# Substitutions in a minibinder against a DUF1667 domain-containing protein

The target is a bacterial DUF1667 domain-containing protein, possibly a single domain of it. The site considered here spans a helix, neighbouring strands and nearby loops.

Target sequence: MKILTCIVCPVGCKIKIDEDGNIQGARCDRGVGFVKRELLSSERILTTTVKIEGGIVRVIPVKSSRPVSKNKLRDIVKRISNISVPAPINRGDVVYEDNDVKLVATRSVPEREDV

The starting minibinder has 93 residues: GKPFRGVKELEVHAVQEMLKLFKLLEKGNGFKVTLRKNSVTMEDKEPYEIKATIIQEEKGEPARIRISFYAKEDTEETRELFEAVVSVARLYQ

Here is the predicted structure of the unmutated complex.
Amino acid sequence: MKILTCIVCPVGCKIKIDEDGNIQGARCDRGVGFVKRELLSSERILTTTVKIEGGIVRVIPVKSSRPVSKNKLRDIVKRISNISVPAPINRGDVVYEDNDVKLVATRSVPEREDV
Amino acid sequence: GKPFRGVKELEVHAVQEMLKLFKLLEKGNGFKVTLRKNSVTMEDKEPYEIKATIIQEEKGEPARIRISFYAKEDTEETRELFEAVVSVARLYQ
């Protein structure tokens, strides 16, 4: 059994989904629609962190440029946990790309200039 | 600037796999992940500190986990970093 919190409105209904995909606890049509889209989606945006070399901070938040298959998300995070990218990084820059994912920086990180 | 302190509690499944992934992130990302039974410890480290604590110890799932974040400055950037760390844990809800 899976429980989702509906994000369509401020109420935040707790919606339960059994192993057969039956939906329980939805109080409005928009909540049902939200859960159905989440259940049918095999993809989601990946949000994680990437290490930076030579920046004023050591890591940045990144997100995938488009939804990524749910069954790949954990492996992608494992792959990037061991990499680092050189500063500077500008918001919107592609920080990492492979066949499964393109990760884009959500903030800028200037290069450290302490030599 | 004032400090930013973020706390998020989640029910998670496959908690051991999630903890292994956090340990990999700690190694590669240069932030510290402290795993503690029944406790939360905040350490004052620059520019930020991240801790994950298992709140419930019963075997089986789901388990509850608390992610604690501290940053010396409260900015949009430090808040985004906190949310990115939380989103990794959400892969295991």

All structures and binding changes come from a model's prediction of each variant's interface, and none is measured. Every substitution is made in the binder, starting from the best design so far, called the incumbent.

1. The first design changes glutamate 17 to leucine and leucine 21 to valine, both in helix 1. The starting binder cannot be placed reliably on the target, so neither residue has known contacts. Predicted binding is weaker, and the pair is dropped. The variant's placement is also uncertain, and the effects of the two substitutions cannot be separated.

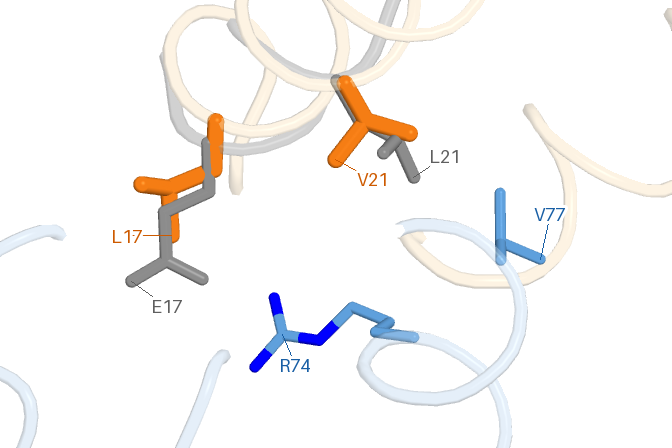
Glutamate 17 to leucine and leucine 21 to valine, with the old binder laid onto the new pose, old side chains in gray, new ones in orange and target Arg74 and Val77 in blue. Throughout, dashed lines are the polar contacts of just the one model drawn; the text counts only contacts that most of the models share.

2. Alanine 84 to leucine enlarges a helix 2 side chain that has no established partner. Computed binding goes down, so alanine stays. The variant has no dependable pose from which to read a cause.

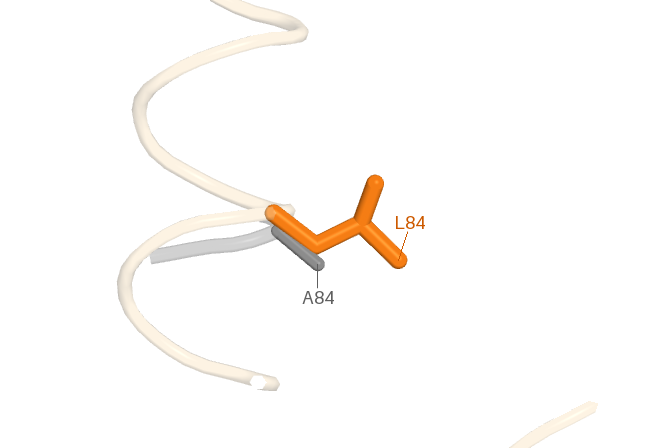
Alanine 84 to leucine, with the old binder overlaid on the new pose and no target residue near enough to draw.

3. This design combines phenylalanine 31 to glutamine, in a loop, with leucine 81 to lysine, in helix 2. What the original residues touch is unknown. The pair is predicted to be harmful and is discarded. Both substitutions replace hydrophobic side chains with polar ones, which could cost packing, but the binding geometry remains unresolved.

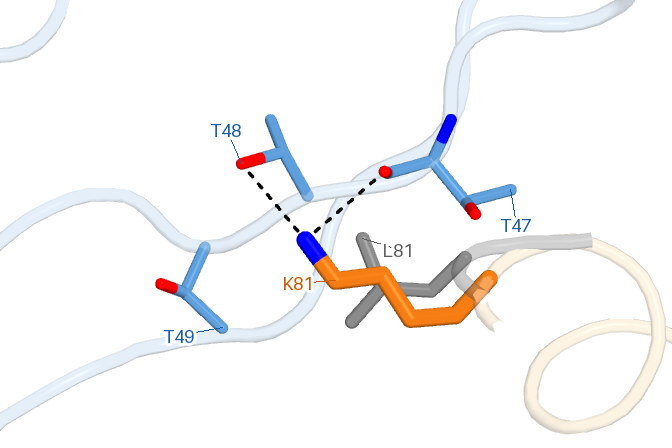
Leucine 81 to lysine near target Thr47, Thr48 and Thr49, with the old binder overlaid on the new pose.

4. Leucine 25 to glutamine puts an amide at a helix 1 position whose contacts are undefined. Predicted binding is essentially unchanged, and the incumbent stands. With neither version reliably placed, this says little about what the position needs in a formed interface.

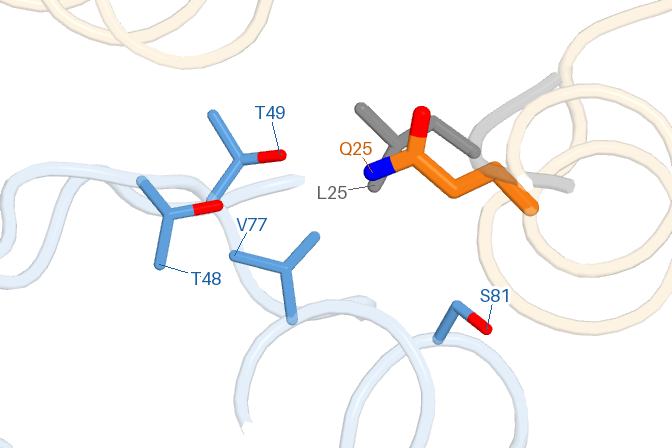
Leucine 25 to glutamine, with target Thr48, Thr49, Val77 and Ser81.

5. Tyrosine 48 to aspartate exchanges an aromatic loop residue, with no assigned contacts, for a short acid. The result is a predicted loss, and tyrosine is retained. The placement is too uncertain to explain why.

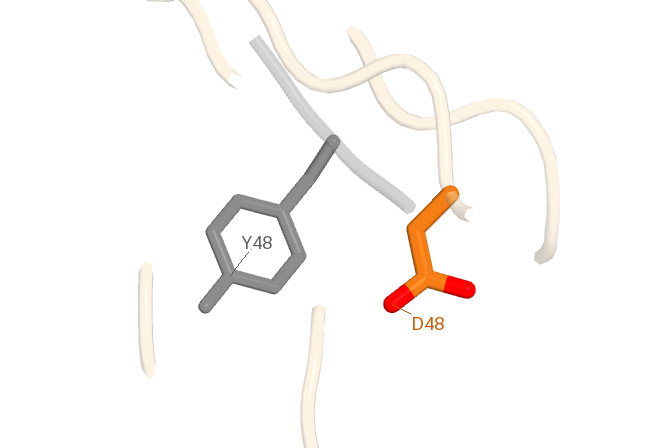
Tyrosine 48 to aspartate, with the old binder superposed on the new pose and no target residue within drawing range.

6. Valine 88 to alanine and tyrosine 92 to tryptophan are made together in helix 2, where neither has a known partner. Computed binding falls, and both are dropped. No trustworthy pose emerges, and either substitution could be responsible.

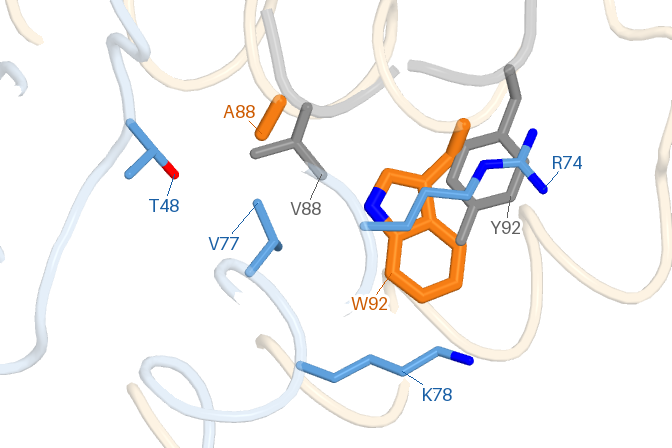
Valine 88 to alanine and tyrosine 92 to tryptophan near target Thr48, Arg74, Val77 and Lys78, with the old binder superposed on the new pose.

7. Valine 88 to arginine places a long, positive side chain at one of the same positions, its contacts still undefined. Predicted binding is weaker, so the starting design remains the incumbent. Both designs that remove Val88 fare worse, which may reflect a preference for valine, although no reliable contacts are available to support this.

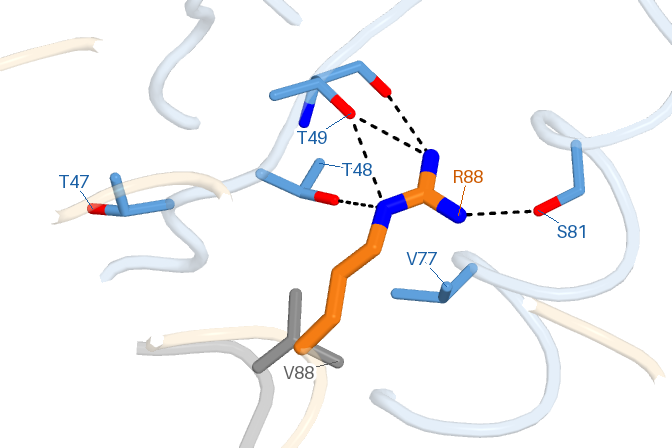
Valine 88 to arginine, with target Thr47, Thr48, Thr49, Val77 and Ser81.

8. Glycine 28 to asparagine, in helix 1, is paired with glutamate 77 to tyrosine, in helix 2. Neither original residue has defined contacts. Predicted binding is far stronger, and this design becomes the incumbent. The binder now takes a definite position. Its Asn28 lies against target Ser81 and hydrogen-bonds to Ser81 and Asn82. Its Tyr77 rests on target Val57 and Pro61 and hydrogen-bonds to the backbone of Val59. An amide suits the polar patch and a ring suits the nonpolar one, so the pair plausibly anchors both helices, though neither substitution can be credited alone.

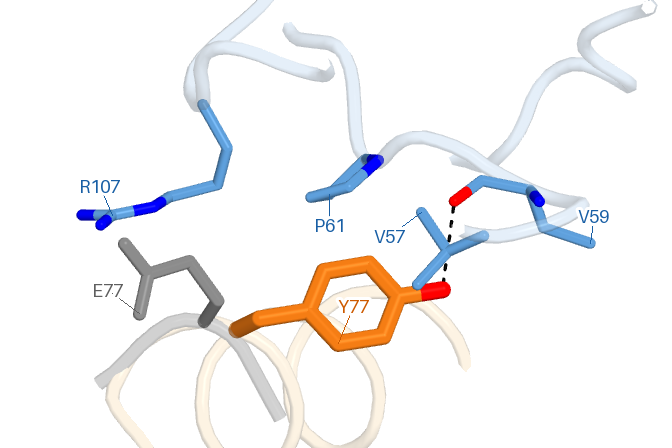
Glutamate 77 to tyrosine, with target Val57, Val59, Pro61 and Arg107.

9. Leucine 91 to glutamate alters a helix 2 residue that sits against target Leu73 and Arg74 and hydrogen-bonds to Arg74 through its own backbone. Computed binding goes down sharply, and leucine is kept. Glu91 still touches target Leu73 and forms a salt bridge with Arg44, but loses Arg74. Elsewhere, binder Leu25 meets target Val77, and binder Tyr48 meets target Val57. These additions apparently cannot make up for the loss of leucine's nonpolar fit against the target helix.

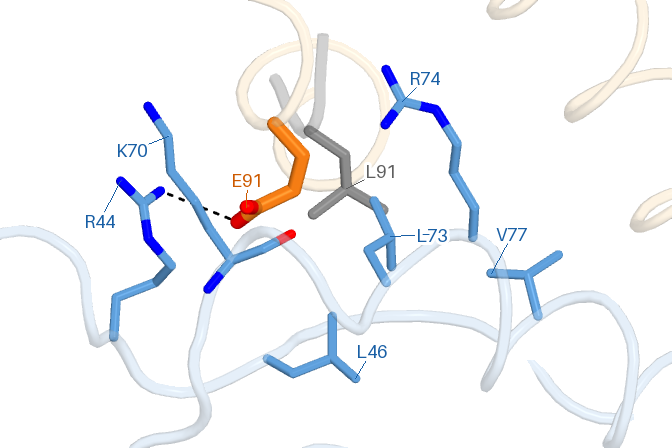
Leucine 91 to glutamate, with target Arg44, Leu46, Lys70, Leu73, Arg74 and Val77.

10. Asparagine 29 to glutamine lengthens a helix 1 side chain that hydrogen-bonds to target Thr49. The substitution is predicted to be helpful and is carried forward. Gln29 keeps that bond, adds one to the Thr49 backbone, and lies along target Thr49, Val50, Lys51 and Val59. The extra methylene probably lets the amide reach the strand's backbone while offering more surface for packing.

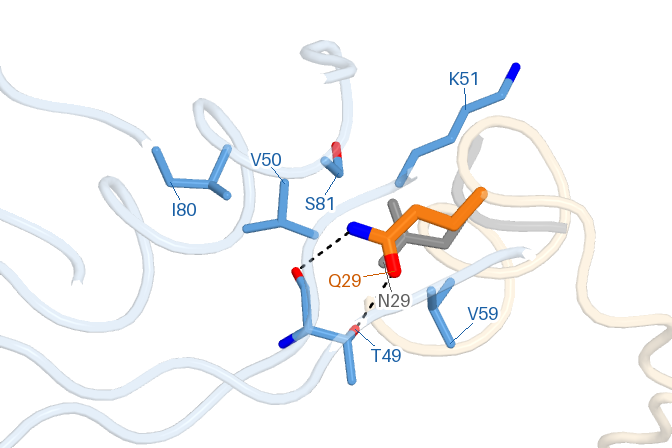
Asparagine 29 to glutamine, with target Thr49, Val50, Lys51, Val59, Ile80 and Ser81.

11. Alanine 84 to phenylalanine replaces a methyl group that now contacts target Thr48. A large predicted loss follows, and the incumbent is unchanged. The binder can no longer be positioned with confidence. Since leucine also fared worse here in the starting design, the likely explanation is that there is room only for a small side chain.

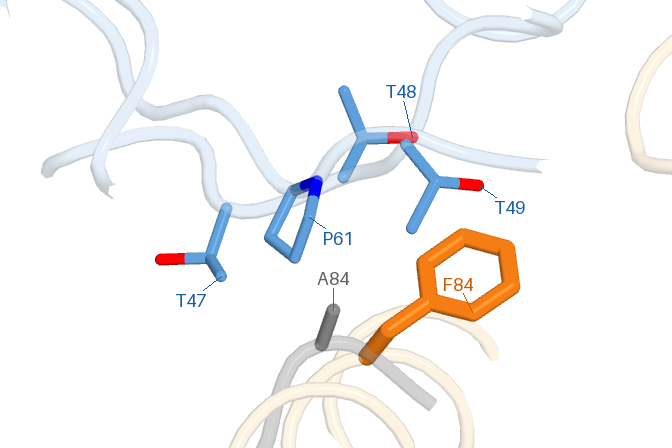
Alanine 84 to phenylalanine, with target Thr47, Thr48, Thr49 and Pro61.

12. Leucine 91 to glutamine brings a neutral amide to the position that touches target Leu73 and Arg74. Predicted binding is much weaker, so leucine again stays. The binder shifts, and Gln91 retains contact only with target Leu73. Because both glutamate and glutamine do poorly, lost hydrophobic character is a better explanation than negative charge alone.

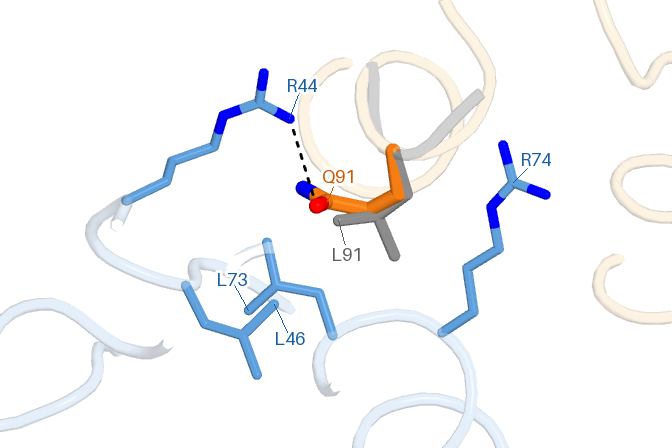
Leucine 91 to glutamine near target Arg44, Leu46, Leu73 and Arg74, with the old binder overlaid on the new pose.

13. Lysine 20 to glutamate reverses the charge of a helix 1 residue that makes no persistent contact with the target. Computed binding goes up, giving a new incumbent. Glu20 has no lasting partner either, but binder Glu17 gains a salt bridge to target Arg74, and binder Asp44 settles against target Arg58. The effect seems indirect: an acid may be more compatible than a lysine with the positive charge of target Arg74 and Lys78.

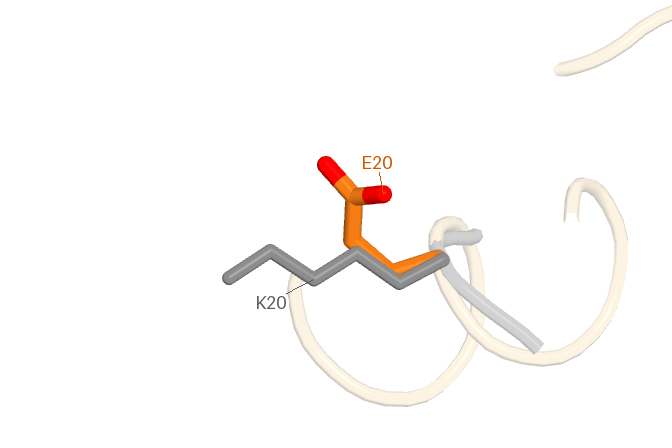
Lysine 20 to glutamate, with no target residue close enough to show.

14. Aspartate 44 to phenylalanine changes a strand 3 residue that leans on target Arg58 and forms a salt bridge with it. The substitution is predicted to be harmful and is not kept. The ring still touches Arg58, but the salt bridge disappears, as does the contact between binder Phe31 and that arginine. Binder Lys8 and Gln93 gain interactions with target Asp20, which apparently do not compensate for the lost charge pairing.

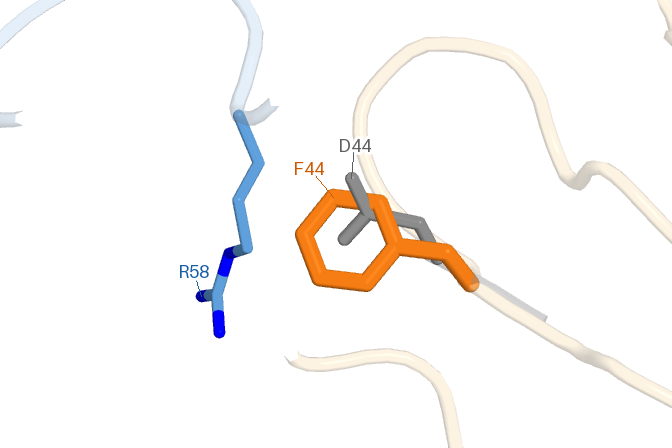
Aspartate 44 to phenylalanine, with target Arg58.

15. Glutamate 57 to isoleucine, in strand 4, accompanies tyrosine 92 to phenylalanine, in helix 2. Binder Glu57 has no consistent target partner, while Tyr92 lies against target Arg74. The pair is predicted to be harmless but brings no clear gain, so the incumbent stands. Ile57 likewise makes no stable contact, and Phe92 preserves the packing against Arg74. This suggests that the tyrosine hydroxyl is dispensable, although that substitution is not tested alone.

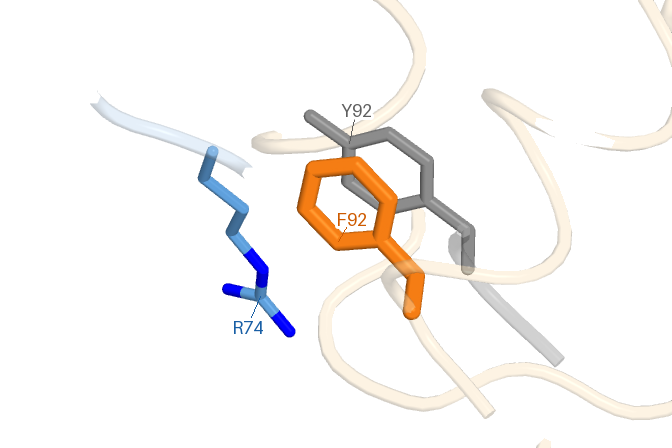
Tyrosine 92 to phenylalanine, with target Arg74.

16. Tyrosine 92 to aspartate replaces the ring lying against target Arg74 with a short acid. Computed binding drops steeply, and tyrosine is retained. Asp92 forms a salt bridge with Arg74, and other contacts appear, including a salt bridge between binder Glu20 and target Lys78. However, binder Leu25 loses target Val77 and Ser81, and binder Gln29 loses target Lys51. The ring probably helps seat the binder in a way that a charge pair does not reproduce.

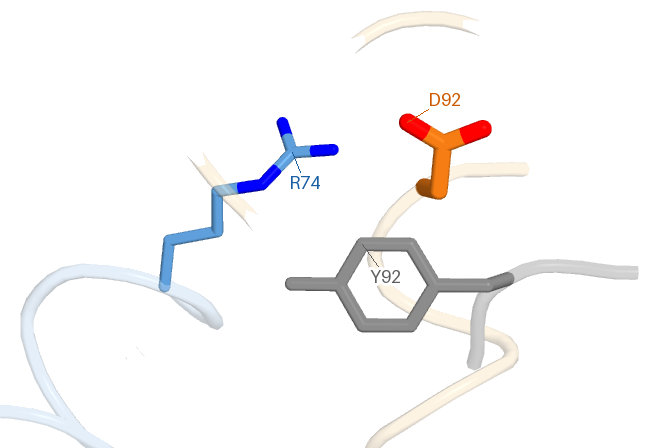
Tyrosine 92 to aspartate, with target Arg74.

The best overall is design 13, which carries lysine 20 to glutamate, glycine 28 to asparagine, asparagine 29 to glutamine and glutamate 77 to tyrosine. Its predicted binding is far stronger than that of the starting design, and its interface is modelled with confidence.

Final sequence: GKPFRGVKELEVHAVQEMLELFKLLEKNQGFKVTLRKNSVTMEDKEPYEIKATIIQEEKGEPARIRISFYAKEDTEYTRELFEAVVSVARLYQ

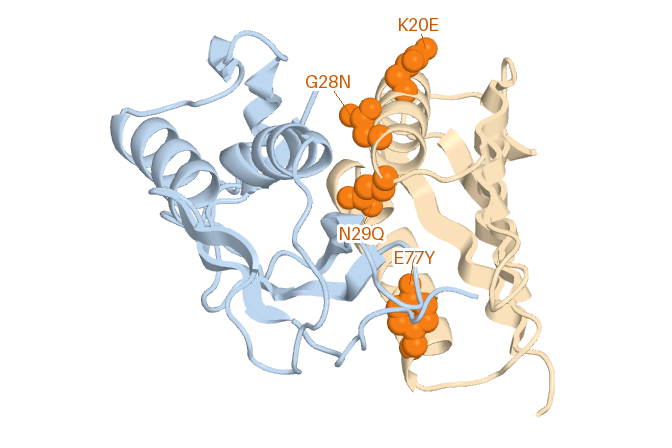
The whole final complex, with the target in pale blue, the binder in pale orange and the side chains that differ from the start as orange spheres.

The predictions favor a binder that engages this target through both helices. On helix 1 they favor amides: Asn28 for target Ser81 and Asn82, and the longer Gln29 for target Thr49 and its backbone. On helix 2 they favor Tyr77 against target Val57 and Pro61, although its benefit is seen only together with Asn28. Acidic residues complement the target's arginines, with binder Glu17 pairing with Arg74, Asp44 with Arg58, and Glu76 and Glu80 with Arg107. Of these, only Asp44 is tested alone. Glutamate is also preferred to lysine at binder position 20, despite making no steady contact.

The modelled interface also relies on close nonpolar packing. Binder Leu21, Leu24 and Leu25 cover the target helix, and binder Ala84 and Val88 meet target Thr48. The predictions favor keeping position 84 small, position 91 hydrophobic and position 92 a tyrosine or possibly a phenylalanine. They disfavor bulk at 84, polar side chains at 91, a ring in place of the acid at 44, and an acid in place of the ring at 92. At positions 91 and 92, they favor preserving the existing packing over trading it for a new salt bridge.